Target: antitoxin Xre/MbcA/ParS-like toxin-binding domain-containing protein from Sphingobacteriaceae.

Target sequence: MTIAQANLLKTIPSRVDTNITLGMIKADKVGPQHLQAIKDLTLFNDEKISDWLDISVKTFRSYKKPHSIIKARIKEHAVMALSLIKHGIEVFGTNENFATWLEKENFFFDKKAPIEFMDTHSGIKFIDDRLTGIEYGDNA

Starting nanobody binder, numbered sequentially: QLQLVESGGGLVQAGGSLRLSCTASGSVGIMGWFRQGPGKEREFVAYIIVSSGSTYYADSVKGRFTISRDNAKNTLYLQMNSLKSEDTAVYYCAAITRRNPQNPVWGKGTRVTVSS

In silico complex, binder last:
């Protein structure tokens, strides 16, 4: 992780937060570097991330280029995804542990894998609520 | 070790109501109900995220069953209304722990029989 990327991530809430997300979009603080950060923080390729964002691989690659104009929906999705990733790493300790949890079918996700819900804003919030629930259930 | 103790099962006529309870011995963040009918696989019924109060229901029980929780008593409830014969099952309380978030901790179950 680069110094610039670490500074970028300081502005991202470690829980999905609609007010902060909308504020960042209105202030024009969400851009290609956020999409690159999603790729760098996860173990997923362009194809998977494109599925999360509900865009084509070509569009995702285009949005990572400097000075790209990114639709507001995708900016919102990207901040929410980054918040989810930060939260998941905090709960599970590593990207790898979080990715494993995301990819395994779960009784509490109707026998689907949590990652199947990441293609909508509501789905990301749904996953984030479960991460909070897991944290709250710590018997320490 | 986390323990889950269910109660409230019994015999009820179709159209009737029952309320199930599940008390957890320790702090849990996600709790739910599952059921297993005769000769069937265990299936999801409902769950609640304790911190947010968010609830989720299987389509087969939506509108008839209500999940809720008394945080002070660390107790989960399932209010079952308009019961049907297909609701006959052993109902299991389940909880997710941080230690093993892929695999719920299960209670021993409580039997619900719906007669016509």
């Amino acid at each position: 992780m680069t110094i610039a990327q670490a500074n970028l991530l300081k502005t991202i809430p470690s829980r999905v937060d609609t007010n902060i997300t909308l504020g960042m979009i209105k202030a024009d603080k969400v851009g290609p570097q956020h999409l690159q950060a999603i790729k760098d923080l996860t173990l997923f390729n362009d194809e998977k991330i494109s599925d999360w964002l509900d865009i084509s691989v070509k569009t995702f690659r285009s949005y990572k280029k400097p000075h790209s104009i990114i639709k507001a929906r995708i900016k919102e999705h990207a901040v929410m995804a980054l918040s989810l990733i930060k939260h998941g790493i905090e709960v599970f300790g590593t990207n790898e542990n979080f990715a494993t949890w995301l990819e395994k079918e779960n009784f509490f996700f109707d026998k689907k894998a949590p990652i199947e819900f990441m293609d909508t804003h509501s789905g990301i919030k749904f996953i984030d609520d479960r991460l909070t629930g897991i944290e709250y259930g710590d018997n320490a | 070790q986390l323990q889950l103790v269910e109660s409230g099962g019994g015999l009820v006529q179709a159209g009737g109501s029952l309320r199930l309870s599940c008390t957890a011995s320790g702090s849990v963040g996600i709790m739910g109900w599952f059921r297993q009918g005769p000769g069937k696989e265990r299936e999801f019924v409902a769950y609640i995220i304790v911190s947010s109060g968010s609830t989720y229901y299987a389509d087969s029980v939506k509108g008839r069953f209500t999940i809720s929780r008394d945080n002070a008593k660390n107790t989960l409830y399932l209010q079952m209304n308009s019961l049907k014969s297909e609701d006959t099952a052993v109902y299991y309380c389940a909880a997710i722990t941080r230690r093993n978030p892929q695999n719920p901790v299960w209670g021993k179950g409580t039997r619900v029989t719906v007669s016509s």

Every structure and outcome here is computed, and none comes from measurement.

## Mutant 1

Are Gln102Phe and Pro104Tyr together expected to increase the binder's affinity?

Prediction: No; little change is expected, so the starting design remains the baseline. Binder position 102 keeps target Trp101 and trades Lys104 for Thr100. Binder Tyr104 adds hydrogen bonds to target Asn106 and the Phe107 backbone, but packing lost at binder Ala94 and Pro101 may offset them.

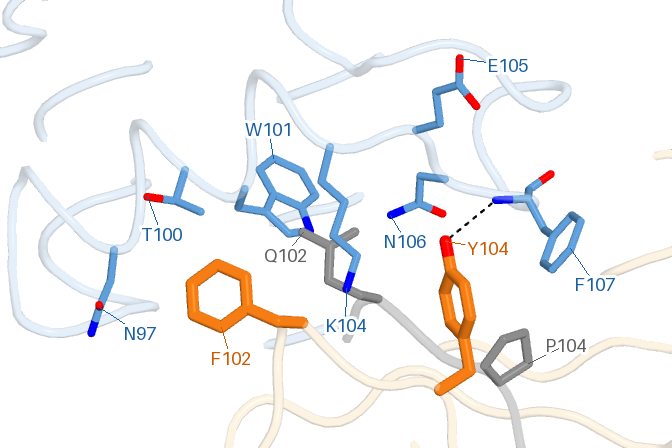
Gln102Phe and Pro104Tyr near target Thr100, Trp101, Asn106 and Phe107, with old side chains gray, new ones orange and target residues blue. Dashes in these pictures mark polar contacts in a single prediction; the discussion ignores those that don't recur across predictions.

## Mutant 2

Does the Val28Thr mutant retain less affinity than the baseline?

Prediction: No, it retains about the same, and the edit is dropped. Valine only grazes target Gly137, and threonine is similarly loose beside Tyr136, Gly137 and Asp138.

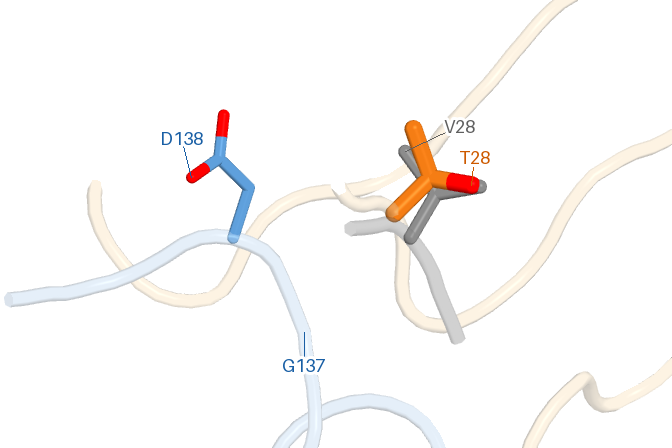
Val28Thr beside target Gly137 and Asp138.

## Mutant 3

Is Gly29Glu with Tyr47Glu a gain, a loss or neutral for binding?

Prediction: A large loss, with no reliable bound arrangement. Binder Gly29 made little contact, but Tyr47 packed against and hydrogen-bonded to target Phe108 and Arg130. A charge may suit that partly hydrophobic site poorly, though either edit could be responsible.

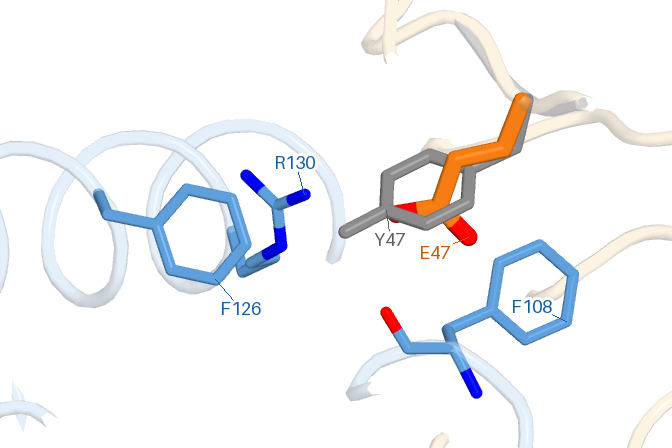
Tyr47Glu near target Phe108, Phe126 and Arg130, with the mutant laid onto the baseline's pose.

## Mutant 4

What is the verdict on Ser51Tyr?

Prediction: Beneficial, and this becomes the baseline. Serine scarcely reached the target helix, whereas tyrosine lies against its Thr132, Gly133 and Tyr136. Glycine's lack of a side chain probably leaves room for the broad ring. Binder Arg98 also gains a hydrogen bond to the target Glu90 backbone.

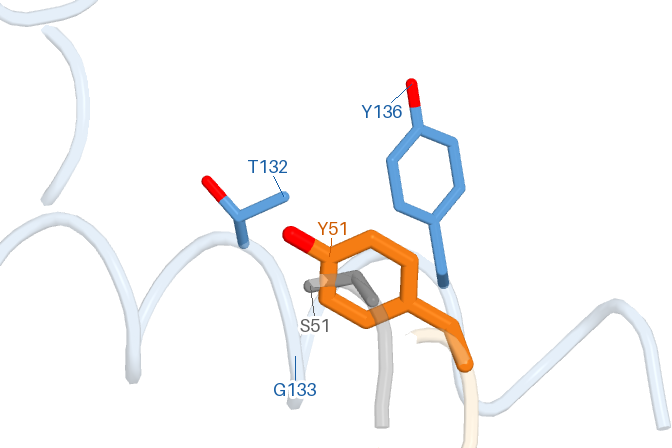
Ser51Tyr beside target Thr132, Gly133 and Tyr136.

## Mutant 5

Would Val28Leu, Tyr47Arg, Tyr51Phe and Pro104Leu compromise the binder's hold?

Prediction: Yes, probably severely. No dependable complex emerges. Binder Arg47 could be repelled by target Arg130, which the tyrosine hydrogen-bonded, but the four edits cannot be separated.

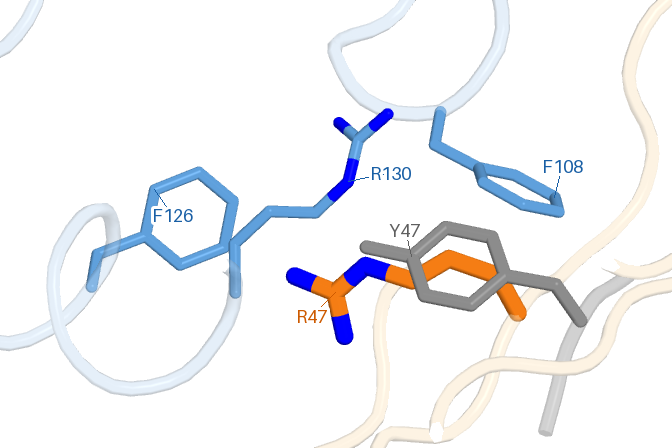
Tyr47Arg with target Phe108, Phe126 and Arg130.

## Mutant 6

Is binding impaired by Ser27Asp?

Prediction: Yes, impaired. Serine brushes target Gly137, Asp138 and Ala140, while aspartate stays near only Gly137. Repulsion from the negatively charged Asp138 is a plausible cause.

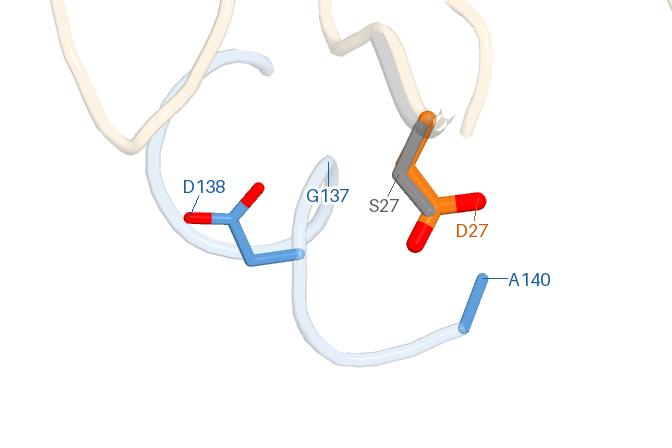
Ser27Asp near target Gly137, Asp138 and Ala140.

## Mutant 7

Are Tyr47Glu, Ile49Val, Ala94Met and Pro101Arg expected to increase affinity?

Prediction: No; a large decrease is expected, and the binder cannot be placed with confidence. In the baseline, binder Tyr47 and Ala94 meet target Phe108, and binder Pro101 meets target Phe92 and Ile134. Charge or bulk could disrupt these hydrophobic contacts, though no single edit can be blamed.

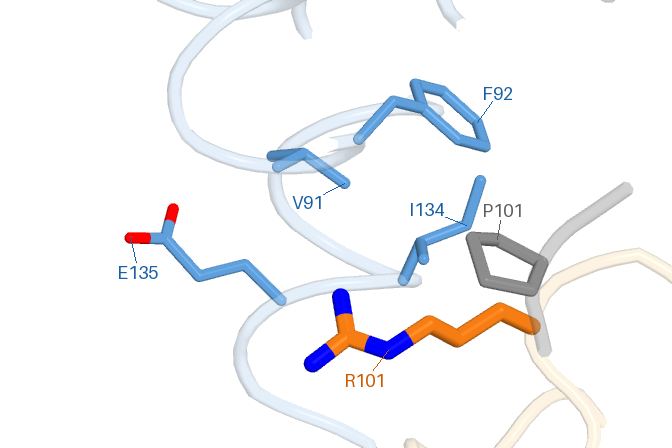
Pro101Arg with target Val91, Phe92, Ile134 and Glu135.

## Mutant 8

Does the Pro101Asp mutant retain less affinity than the baseline?

Prediction: Yes, it retains less. Aspartate hydrogen-bonds to target Trp101 but gives up proline's packing against Phe92 and Ile134. Binder Ile96 also loses Ile134. New polar contacts, including a salt bridge from binder Arg98 to target Asp138, apparently fail to replace the hydrophobic ones.

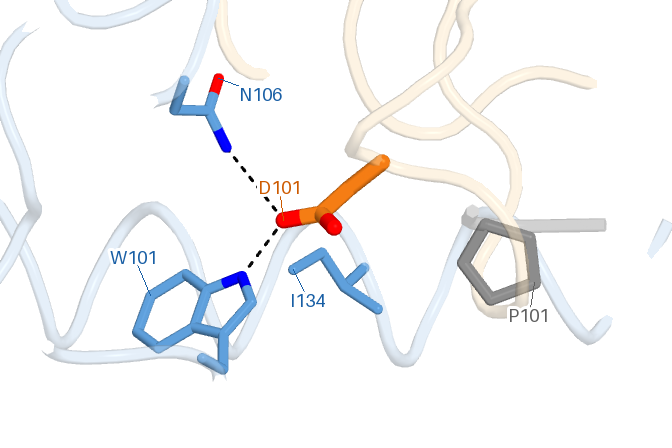
Pro101Asp near target Trp101, Asn106 and Ile134, with the old binder laid onto the new pose.

## Mutant 9

Is Tyr51Gly with Tyr56His a gain, a loss or neutral for binding?

Prediction: A loss. Glycine leaves target Thr132 and Gly133 and only skims Tyr136, while binder position 56 shifts from target Arg130 to Phe126. The missing ring at 51 is a likely contributor, although both edits may matter.

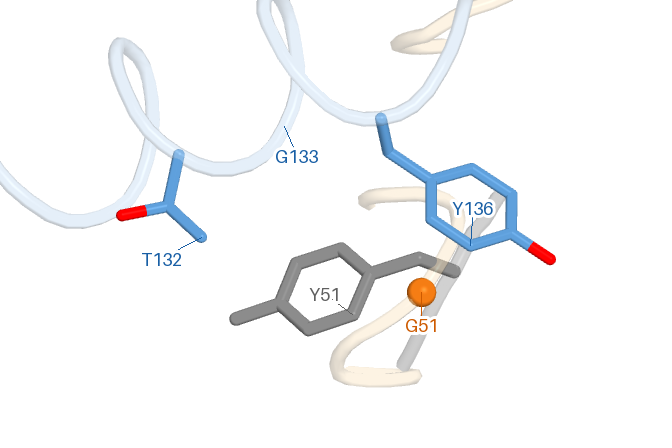
Tyr51Gly beside target Thr132, Gly133 and Tyr136.

## Mutant 10

What is the verdict on Tyr51Glu with Ile96Pro?

Prediction: Detrimental. Glutamate keeps target Tyr136 but loses Thr132 and Gly133, and proline keeps target Phe108 but loses Ile134. Both edits thin the packing on the same helix, which may explain the decline.

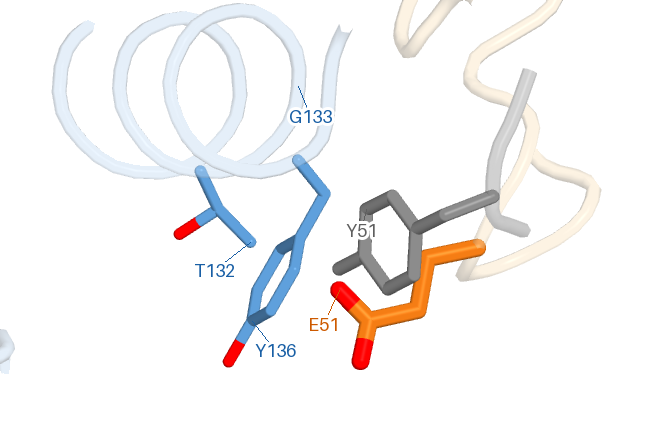
Tyr51Glu beside target Thr132, Gly133 and Tyr136.

## Mutant 11

Would Tyr51Asn and Gln102Gly compromise the binder's hold?

Prediction: Unlikely; the hold probably stays about the same, and the baseline stands. Asparagine keeps only target Tyr136, and glycine gives up firm contact with target Phe92, Asn97 and Trp101. Gains elsewhere may compensate: binder Ser27 hydrogen-bonds to the target Gly137 backbone, and binder Arg98 forms a salt bridge with target Asp138.

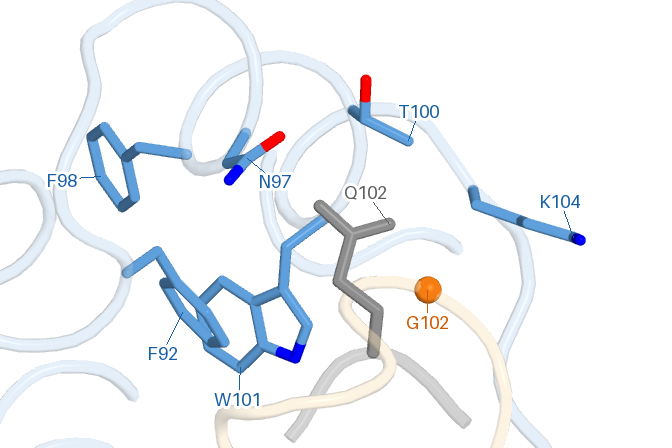
Gln102Gly near target Phe92, Asn97, Trp101 and Lys104.

## Mutant 12

Is binding impaired by Val28Thr with Pro104Asn?

Prediction: Not at all; it is greatly enhanced, and both edits enter the baseline. Binder Asn104 keeps proline's contact with target Phe108, and its amide suits a new hydrogen bond to target Asn106. Binder position 28, previously loose, forms a backbone-to-backbone hydrogen bond with target Gly137. Val28Thr alone was neutral on the starting design, so the gain may depend on Asn104 or on the combination.

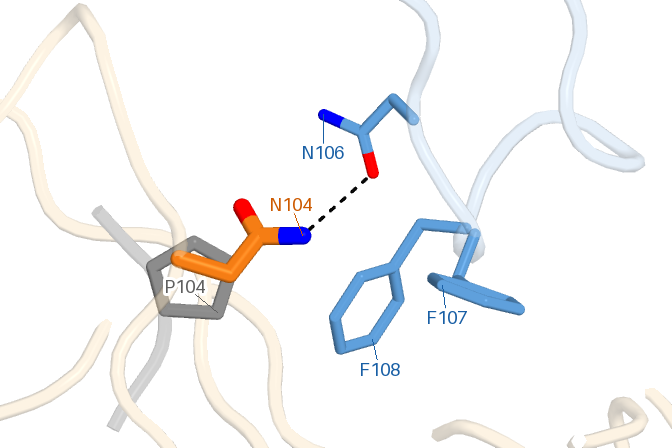
Pro104Asn beside target Asn106, Phe107 and Phe108.

## Mutant 13

Are Tyr47Leu, Ser52Asp, Tyr56Ala and Gln102Met expected to increase affinity?

Prediction: Yes, an increase is expected, and all four join the baseline. Where glutamine met only target Thr100, the flexible, nonpolar methionine also reaches Phe92 and Asn97. Leucine preserves packing against target Phe108 and Arg130 without tyrosine's hydrogen bond. Binder Ala56 loses Arg130, and position 52 has no stable contact before or after. Binder Ser27, Thr28 and Arg69 all gain polar contacts with target Asp138, but no one edit can take the credit.

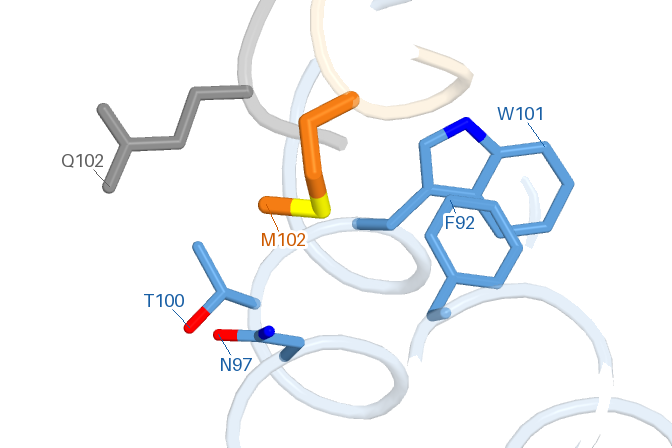
Gln102Met near target Phe92, Asn97, Thr100 and Trp101.

## Mutant 14

Does the mutant with Ile96Trp and Pro101Phe retain less affinity than the baseline?

Prediction: Yes, far less. Tryptophan keeps target Phe108 and Ile134 and adds Trp101, Asn106 and Phe109. Phenylalanine keeps target Phe92 and trades Val91 for Asn97 and Trp101. These contacts do not explain the drop, though the bulk may shift the binder, whose Ser27 and Ile49 lose contacts.

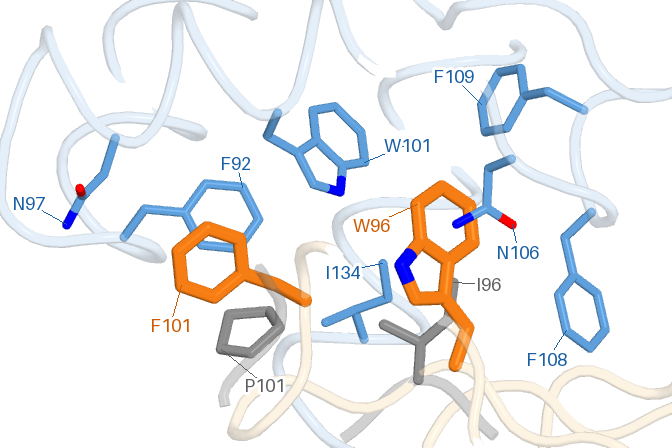
Ile96Trp and Pro101Phe among target Phe92, Trp101, Phe108 and Ile134.

## Mutant 15

Is Tyr51Thr a gain, a loss or neutral for binding?

Prediction: A large loss. Threonine keeps target Tyr136 but not Thr132 or Gly133, and binder Ser27 and Thr28 lose hydrogen bonds to target Asp138. The ring may both cover the helix and steady the neighboring polar contacts.

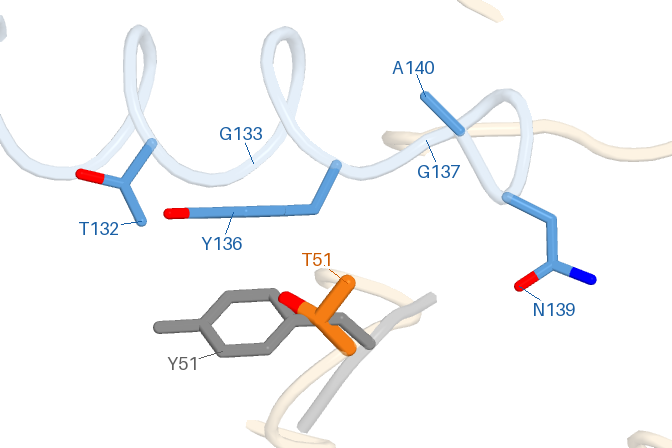
Tyr51Thr near target Thr132, Gly133, Tyr136 and Gly137.

## Mutant 16

What is the verdict on Arg98Phe?

Prediction: Neutral, so arginine stays. Its hydrogen bonds to the target backbone at Glu90 and Val91 give way to ring packing against Val91, Ile134, Glu135 and Asp138. That packing may balance the lost bonds, including links from binder Thr28 and Arg69 to target Asp138.

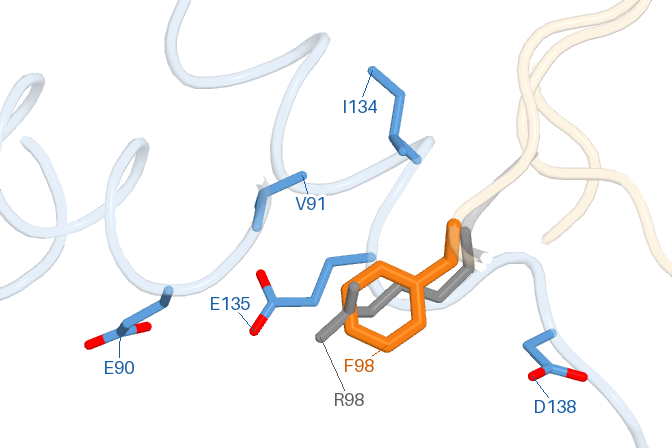
Arg98Phe among target Glu90, Val91, Ile134, Glu135 and Asp138.

## Mutant 17

Would Arg99Ala compromise the binder's hold?

Prediction: Unlikely; the hold probably stays about the same, and the edit is not kept. Neither residue contacts the target consistently, which may explain the tolerance, although binder Thr28 loses a backbone hydrogen bond with target Asp138.

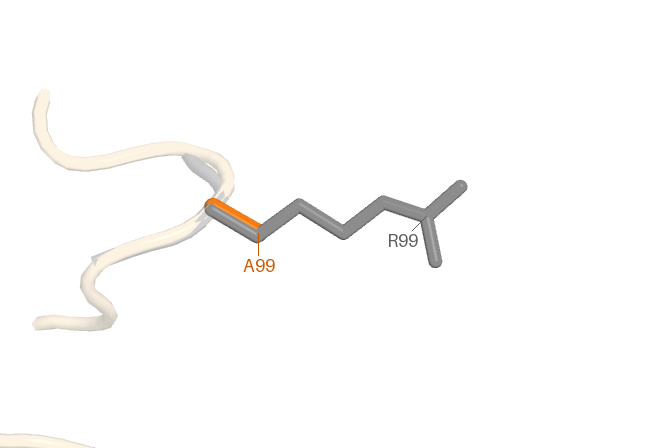
Arg99Ala, with no target residue close enough to draw.

## Mutant 18

Is binding impaired by Leu47Tyr, Tyr51Ser, Met102Leu and Asn104Glu?

Prediction: Yes, severely impaired, with no trustworthy model of the complex. Serine removes the ring that covered target Thr132, Gly133 and Tyr136, and glutamate puts a charge where asparagine met target Asn106 and Phe108. Both are plausible liabilities, but the cause is unresolved.

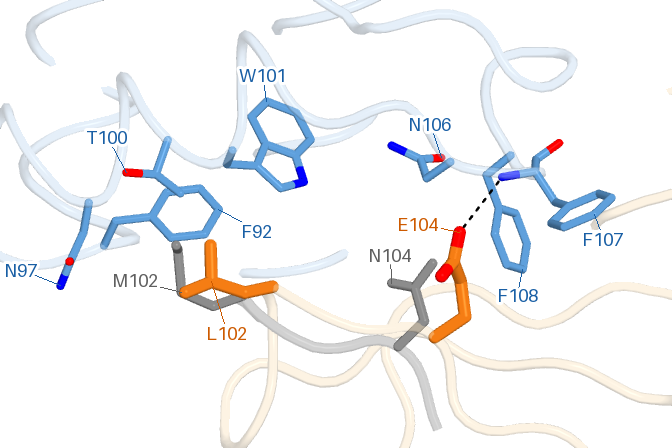
Met102Leu and Asn104Glu with target Phe92, Thr100, Asn106 and Phe108.

## The final design

The best design overall is mutant 13, predicted to be far better than the start and modelled with a confident interface. It carries Val28Thr, Tyr47Leu, Ser51Tyr, Ser52Asp, Tyr56Ala, Gln102Met and Pro104Asn.

Final sequence: QLQLVESGGGLVQAGGSLRLSCTASGSTGIMGWFRQGPGKEREFVALIIVYDGSTAYADSVKGRFTISRDNAKNTLYLQMNSLKSEDTAVYYCAAITRRNPMNNVWGKGTRVTVSS

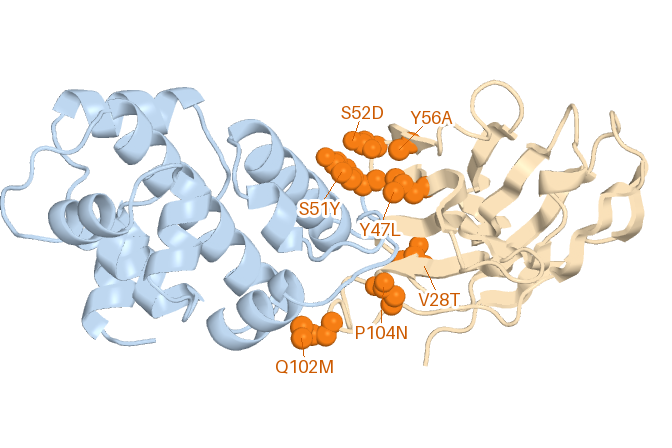
The final complex, with the target pale blue, the binder pale orange and side chains that differ from the start as orange spheres.

## What does this target want from a binder?

The predictions favor a hydrophobic center. Binder Ile30, Phe34, Leu47, Ala94 and Ile96 surround target Phe108, while binder Phe34 and Trp106 meet target Phe107. Binder Pro101 and Met102 extend this nonpolar surface to target Phe92.

The clearest single preference is tyrosine at binder position 51, lying across target Thr132, Gly133 and Tyr136. Mutants that replace it fare worse, except for Tyr51Asn paired with Gln102Gly.

Around the center, the predictions favor polar partners: binder Asn104 for target Asn106, binder Glu41 for target Lys111, and binder Ser27, Thr28 and Arg69 for target Asp138. Binder position 98 accepts arginine or phenylalanine, and 99 accepts arginine or alanine.

They disfavor aspartate at binder position 27 or 101, and large aromatic rings at 96 and 101 together. A charge at 47 also looks risky, though it appears only alongside other edits.